# Fitting a helical minibinder to a CapD-like protein

An exposed helix rich in leucine and valine poses a chemical problem: a binder must cover its nonpolar side chains while accommodating nearby charges and backbone groups that would otherwise bond to water. The target here, a bacterial CapD-like domain-containing polysaccharide biosynthesis protein, presents such a helix beside strands and loops.

Target sequence: MIPFFKQLLEEGKTELPITDLKMTRFWMVLDDAVDLVLKALNESKGGETFVFKNPSFLITELAKALNPNRTIKEIGIREGEKIHEVMITRDDANYTYDYGDYFIIYPHFEWWSNEKVKSGGKLIPKDWDYNSGTNDWWLDAKELGKRIAKLDIKY

Starting binder: GSSELRRLKRIIREMADMYYEEAEDNGDDDALEVAEMLEEIYRFLAAAGGDTDIRAVLREILAGGDSMKYYKVIVRAVSQAKALERRSQ

In silico complex, binder last:
Amino acid sequence: MIPFFKQLLEEGKTELPITDLKMTRFWMVLDDAVDLVLKALNESKGGETFVFKNPSFLITELAKALNPNRTIKEIGIREGEKIHEVMITRDDANYTYDYGDYFIIYPHFEWWSNEKVKSGGKLIPKDWDYNSGTNDWWLDAKELGKRIAKLDIKY
Amino acid sequence: GSSELRRLKRIIREMADMYYEEAEDNGDDDALEVAEMLEEIYRFLAAAGGDTDIRAVLREILAGGDSMKYYKVIVRAVSQAKALERRSQ
């Protein structure tokens, strides 16, 4: 996500090429990724994966936040391009627990059956995934504008 | 701190070596891709001085290219390395 955001800002485009008007992404900035790496380094017991909860946004809302008068050009989806970003797949959902501000995906190893390690979380529903299109936490253009103003856009 | 940076350097070196071996032994192109990413990450870590802030090094690594891909590779490598340590007697 950060490279896409960086590219939009660096190019200074007056017309935003958008794959699809329903396209969504998670809002995740560089420091969030750094924090996640440090959390894993310091707190992981081995084998589990931490996934932070982040808000979603429509790419069209990002375009509005960057320039309210910006023209949007829908260019259609390309091979391998996704309308929504998937952070936790349905295959991983059976091993995923919700801890409020983050999820943990646990490995399916016999030695990982320690209930003490899992006791703080709630197993997520079956046939659920964590993707940007079905999130319950969304940013509109106003909220995106505030977050963009906080960034050093000179990546 | 400096102990976190040294620990991360060690983990990334060990996991890169493991993925290179897996790629060579099995002809696994996906393992080779992971090994090459870990090798690139290691070069950034190794170039950092012993007193360098780990956050600054990580910001530099993750600011380039497809940072979503690189942070996931690092997090997975850390988790795998710790899992291997737990299984050792």

All structures and outcomes here are computed, and no effect on binding has been tested experimentally.

Initially, binder helix 3 lies along target Leu30 to Leu38, helix 1 meets Leu41 and Asn42, and helix 4 stretches from Met87 to Trp111. Each step makes substitutions in the binder and is compared with the baseline, the best design so far.

## Helix 1 and the ends of helix 4

Step 1, Glu4Lys/Met68Ser, leaves the modelled interface essentially unchanged, and the baseline stays. Lys4 keeps the hydrogen bond to target Asn42 but stops touching Leu41. Ser68 gives up methionine's packing against target Met28 and Met87. Those contacts appear dispensable here.

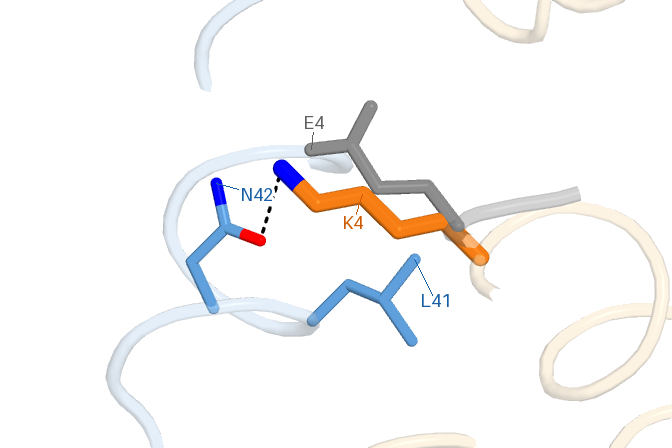
Glu4Lys beside target Leu41 and Asn42, with the old side chain gray, the new one orange and target residues blue. Each close-up shows one of several predicted models, with close polar atoms joined by dashes; the text follows the consensus of the predictions, so the two can differ.

With Leu8Gly/Ala83Ser in step 2, the modelled interface deteriorates sharply, and the pair is discarded. Glycine removes the side chain that covered target Leu41, while Ser83 retains target Gly46 but loses Trp111. Either loss of nonpolar contact could be responsible, as could glycine's tendency to loosen helices.

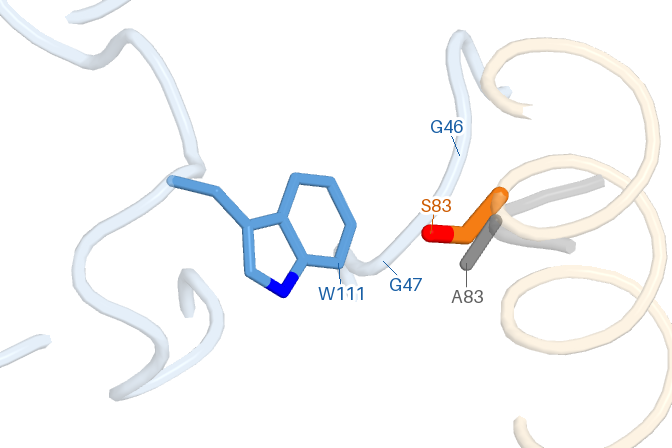
Ala83Ser near target Gly46, Gly47 and Trp111.

## Helices 3 and 4 along the target helix

In step 3, Val75Leu/Val78Ile outperforms the baseline in silico and replaces it. Ile78 still meets target Ala40 and Leu41, whereas Leu75 keeps Val37 and loses Leu36 and Ala40. Binder Met68 also gains target Phe26 and Phe52. The larger aliphatic side chains may seat helix 4 better, though their contributions cannot be separated.

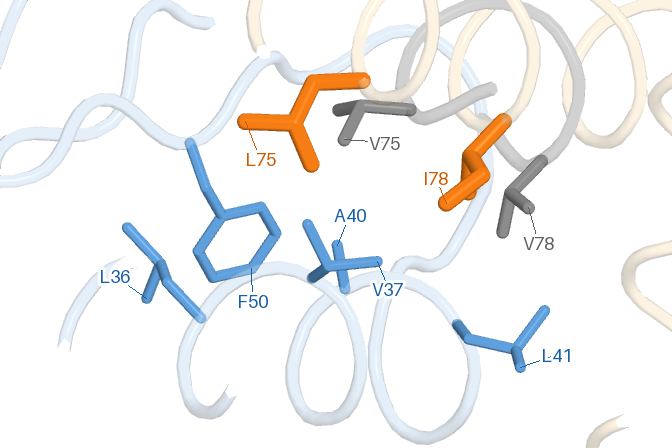
Val75Leu/Val78Ile among target Leu36, Val37, Ala40 and Leu41.

Lys82Tyr/Arg86Phe, step 4, underperforms in silico and is dropped. Tyr82 keeps a hydrogen bond to the backbone of target Leu41 but loses the one to Ser44. Phe86 adds target Trp112 to its contact with Trp111. A flexible lysine may suit these backbone groups better than a rigid ring does.

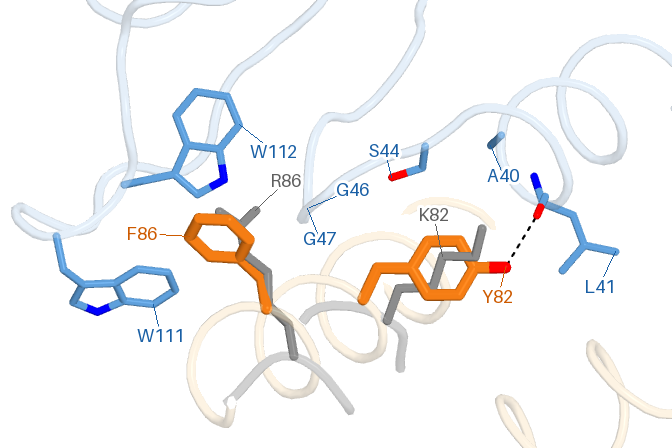
Lys82Tyr/Arg86Phe with target Leu41, Ser44, Trp111 and Trp112.

Step 5 introduces Leu62Ile/Ala63Met, with no appreciable change in silico. Ile62 adds target Met28 to its Leu30 contact, and Met63 rests against Leu30, which alanine only grazed. Extra coverage at this edge brings no evident benefit, so the baseline stands.

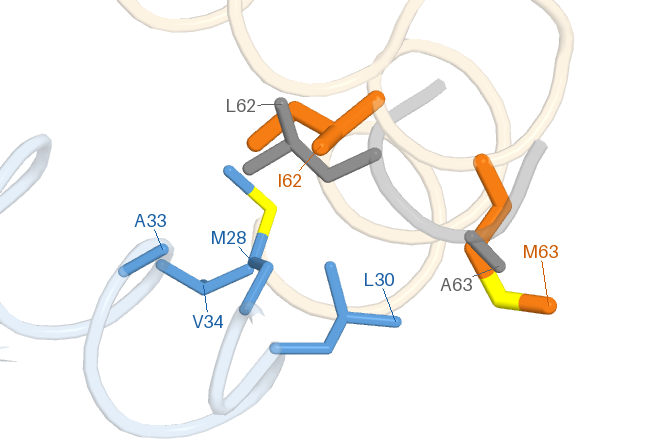
Leu62Ile/Ala63Met near target Met28 and Leu30.

Arg55Gly/Met68Lys in step 6 also performs on a par with the baseline and is not retained. Gly55 loses the salt bridge to target Asp35 and the packing on Val34 and Leu38. Lys68 exchanges a broad nonpolar contact for a salt bridge to target Glu85. The gain may offset the losses, or neither position may matter greatly.

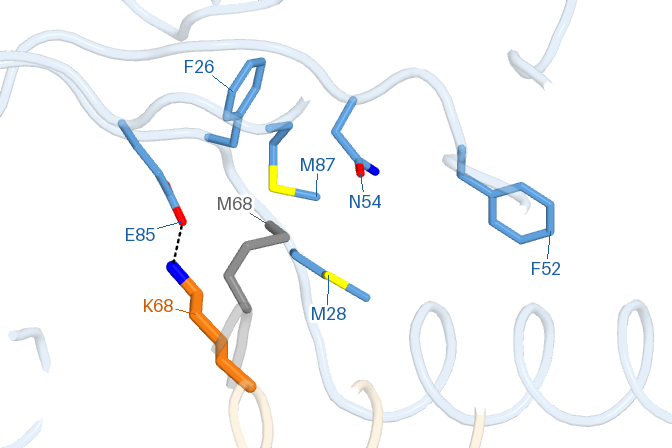
Met68Lys near target Phe26, Met28, Glu85 and Met87.

## Helix 4 against the loops and strands

The modelled interface improves in step 7 with Arg7Glu/Ser79Gly, which becomes the baseline. Glu7 still touches target Leu41, without arginine's hydrogen bond to its backbone. Gly79 keeps the main-chain hydrogen bond to target Gly47 but sheds serine's other bonds to Gly47 and Glu48. Glycine might ease a close approach to this loop, but the contacts do not establish the cause.

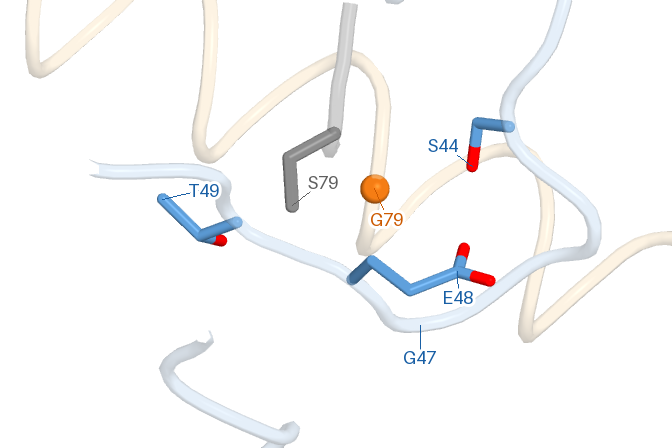
Ser79Gly beside target Gly47 and Glu48.

Step 8, Tyr71Val/Leu75Tyr, underperforms in silico and is set aside. Tyr71 spanned target Met28, Ala33, Leu36, Val37 and Met87, but valine reaches only Ala33. Tyr75 leaves target Val37 for Leu36, Thr49 and Val51. A ring at 75 apparently cannot replace the one at 71, and both substitutions withdraw contact from Val37.

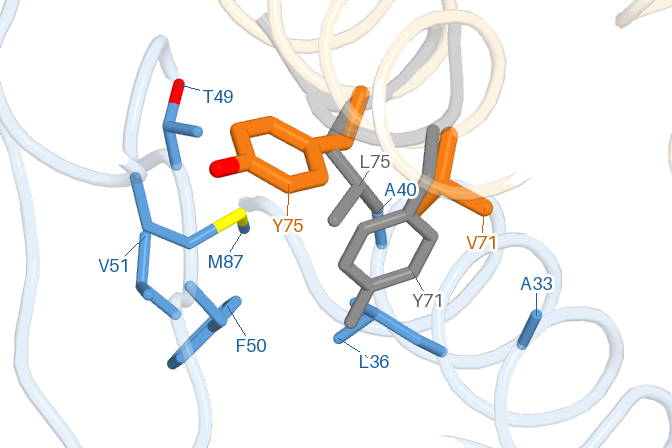
Tyr71Val/Leu75Tyr among target Ala33, Leu36, Thr49 and Val51.

With Tyr70Arg/Lys72Met in step 9, the modelled interface improves, and both substitutions are carried forward. Position 70 has no lasting target contact before or after. Met72 keeps target Met87 and adds Val51, plausibly because an uncharged chain suits that nonpolar patch. Binder Arg76 also settles against target Thr49 and Ile105, although binder Asp30 comes near the like-charged target Asp91. An indirect contribution from Arg70 remains possible.

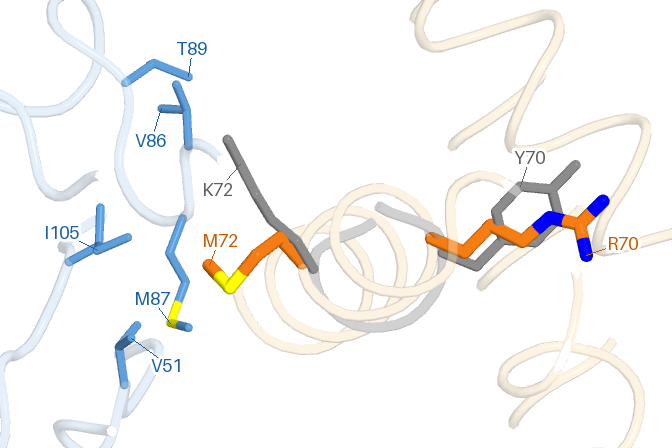
Tyr70Arg/Lys72Met with target Val51, Met87 and Ile105.

## The aromatic loop and the edges of the site

Leu8Glu/Ala83Gly, step 10, underperforms by a wide margin in silico and is rejected. Glu8 fails to hold target Leu41, and binder Glu4 and Glu7 lose their contacts there too. Gly83 lacks the methyl group that now rests against target Phe109 and Trp112. As in step 2, both positions change together, so the cost cannot be apportioned.

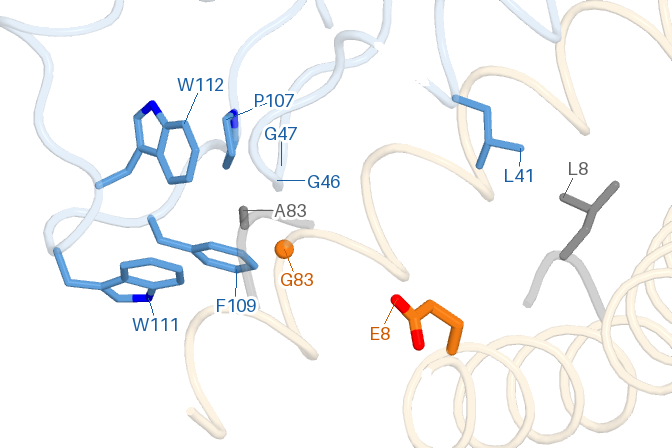
Leu8Glu/Ala83Gly with target Leu41, Phe109 and Trp112.

In step 11, Ala63Ile/Leu84Met leaves the modelled interface about level, and the baseline is kept. Ile63 makes fuller contact with target Leu30, while Met84 touches target Phe109 and Trp111 just as leucine did. These rings seem to accept either nonpolar partner.

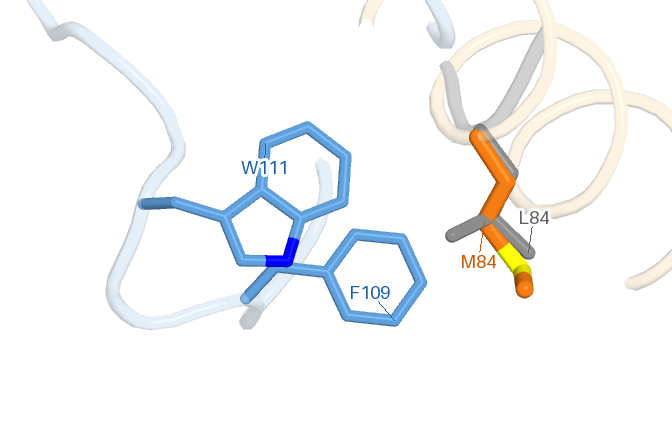
Leu84Met against target Phe109 and Trp111.

Arg76His/Arg86Leu makes little difference in silico in step 12 and is not adopted. His76 replaces the salt bridge to target Asp92 with a hydrogen bond, keeping Ile105 but losing Thr49. Leu86 lies against target Gly46, which arginine merely brushed. A full positive charge at 76 appears unnecessary.

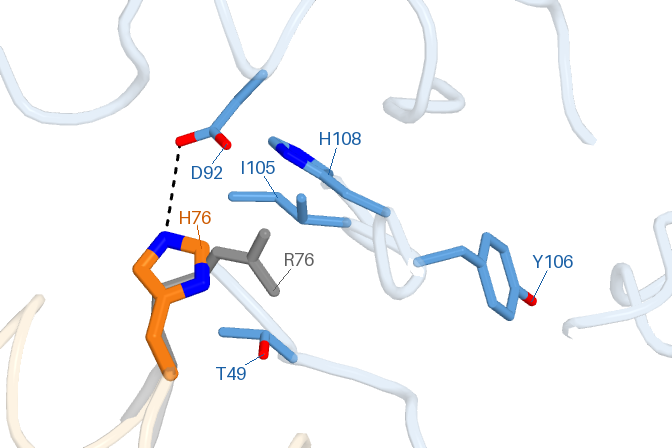
Arg76His near target Thr49, Asp92 and Ile105.

Step 13 brings Arg55Leu/Gln80Tyr; the modelled interface deteriorates, and the baseline remains. Leu55 keeps target Leu38 but loses Val34 and the Asp35 salt bridge. Tyr80 adds target Pro107 to its Phe109 contact. Since step 6 tolerated losing that bridge, the cause may be tyrosine's bulk or the absence of a compensating substitution.

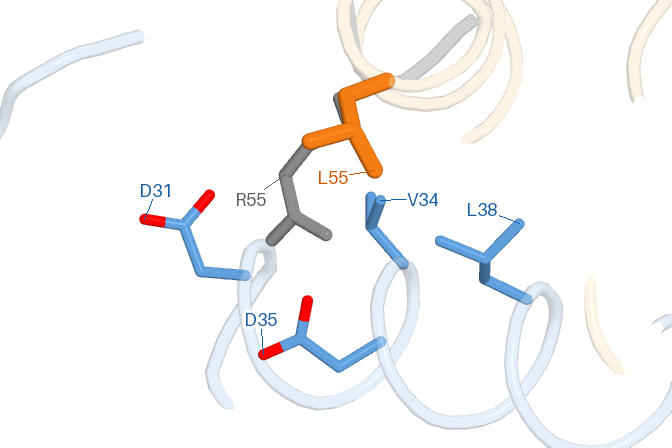
Arg55Leu beside target Val34, Asp35 and Leu38.

Glu4Asp/Arg76His, step 14, roughly matches the baseline in silico without displacing it. The shorter Asp4 still touches target Leu41 and hydrogen-bonds to Asn42. His76 again bonds to target Asp92, supporting the reading of step 12.

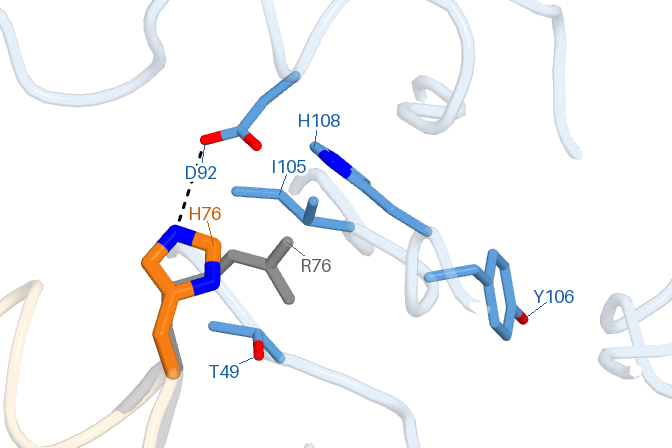
Arg76His with target Asp92 and Ile105.

The modelled interface holds steady with Met18Leu/Ala63Ser in step 15, and neither is kept. In helix 1, Leu18 loses methionine's glancing contact with target Phe109, while Ser63 touches target Leu30. Position 63 has now accepted both polar and nonpolar residues, as expected at a rim.

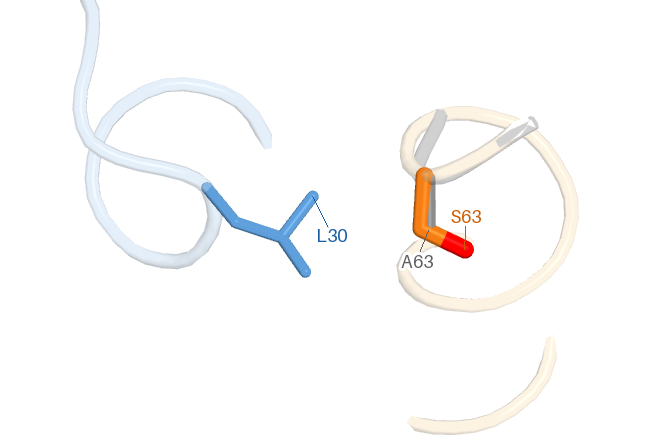
Ala63Ser beside target Leu30.

## The flanks of the target helix

In step 16, Met68Gln/Arg87Leu underperforms in silico and is abandoned. Gln68 loses target Phe26 and Met28, keeps Glu85 and Met87, and hydrogen-bonds to the Val86 backbone. Leu87 still touches target Trp111. Because serine and lysine were tolerated at 68, the loss of arginine's charge beside that ring is a plausible but unproven cause.

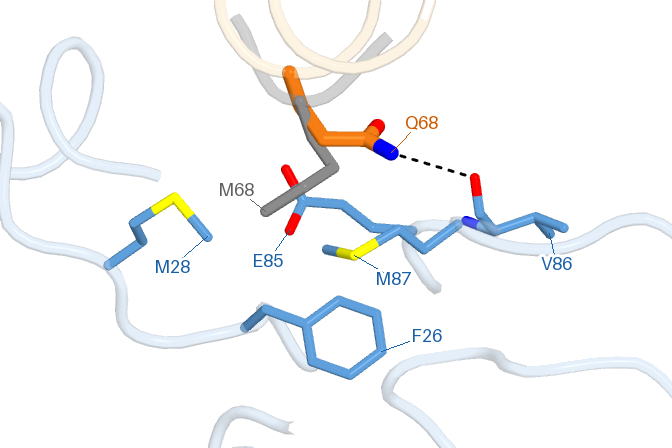
Met68Gln among target Phe26, Met28, Glu85, Val86 and Met87.

Leu62Met/Gln80Glu in step 17 is neutral in silico, leaving the baseline in place. Met62 extends leucine's contact with target Ala33 and Val34 to Val37. Glu80, much like glutamine in shape, still meets target Phe109.

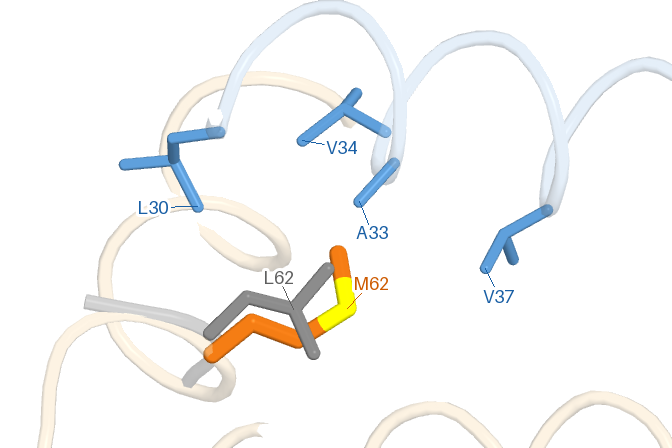
Leu62Met along target Ala33, Val34 and Val37.

With Glu4Lys/Leu8Lys in step 18, the modelled interface deteriorates severely, and the pair is rejected. Lys4 loses its hold on the target, while Lys8 touches target Leu41 and hydrogen-bonds to Asn42. Glu4Lys was tolerated on an earlier baseline, so the likelier cause is Leu8Lys: a charged chain can reach Leu41 yet be a poor substitute for leucine.

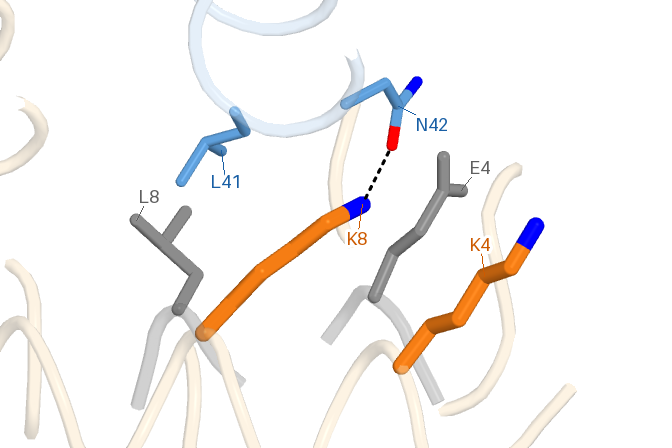
Glu4Lys/Leu8Lys near target Leu41 and Asn42, with the old binder laid onto the new pose.

## The whole interface

The best design comes from step 9 and carries Arg7Glu/Tyr70Arg/Lys72Met/Val75Leu/Val78Ile/Ser79Gly. It far outperforms the starting binder in silico, and its interface is predicted with confidence.

Final binder: GSSELRELKRIIREMADMYYEEAEDNGDDDALEVAEMLEEIYRFLAAAGGDTDIRAVLREILAGGDSMKRYMVILRAIGQAKALERRSQ

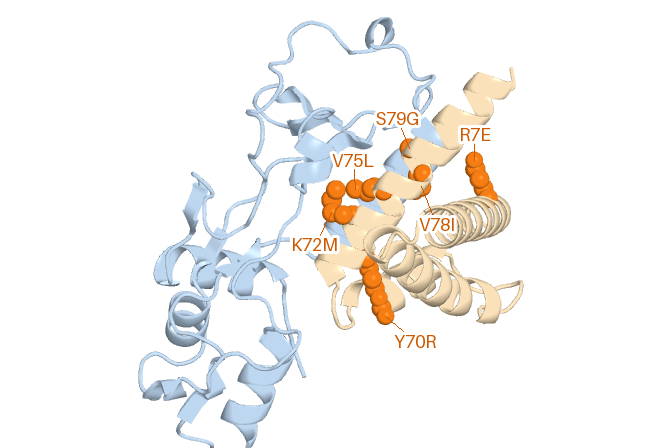
The final complex, with the target pale blue, the binder pale orange and side chains that differ from the start shown as orange spheres.

The predictions favor nonpolar coverage of the target helix. Binder Leu8 against target Leu41 has the strongest support, since every pair that replaced it fared far worse. Leu75 and Ile78 cover target Val37, Ala40 and Leu41, with the broad ring of Tyr71 alongside. Binder Ile54, Leu58 and Ile74 complete this surface but were never varied.

Around that core, the models favor binder Met72 on target Val51 and Met87, Gly79 beside target Gly47, and a hydrogen-bonding Lys82 at the end of the target helix. Binder Ala83, a nonpolar residue at 84 and Arg87 meet the target's aromatic loop. These preferences are tentative because substitutions came in pairs. Binder positions 4, 62, 63 and 76 appear more permissive.

The predictions argue chiefly against glycine or a charge at binder position 8, and more cautiously against shrinking Tyr71, replacing Ala83, or adding aromatic bulk at 75, 80, 82 or 86.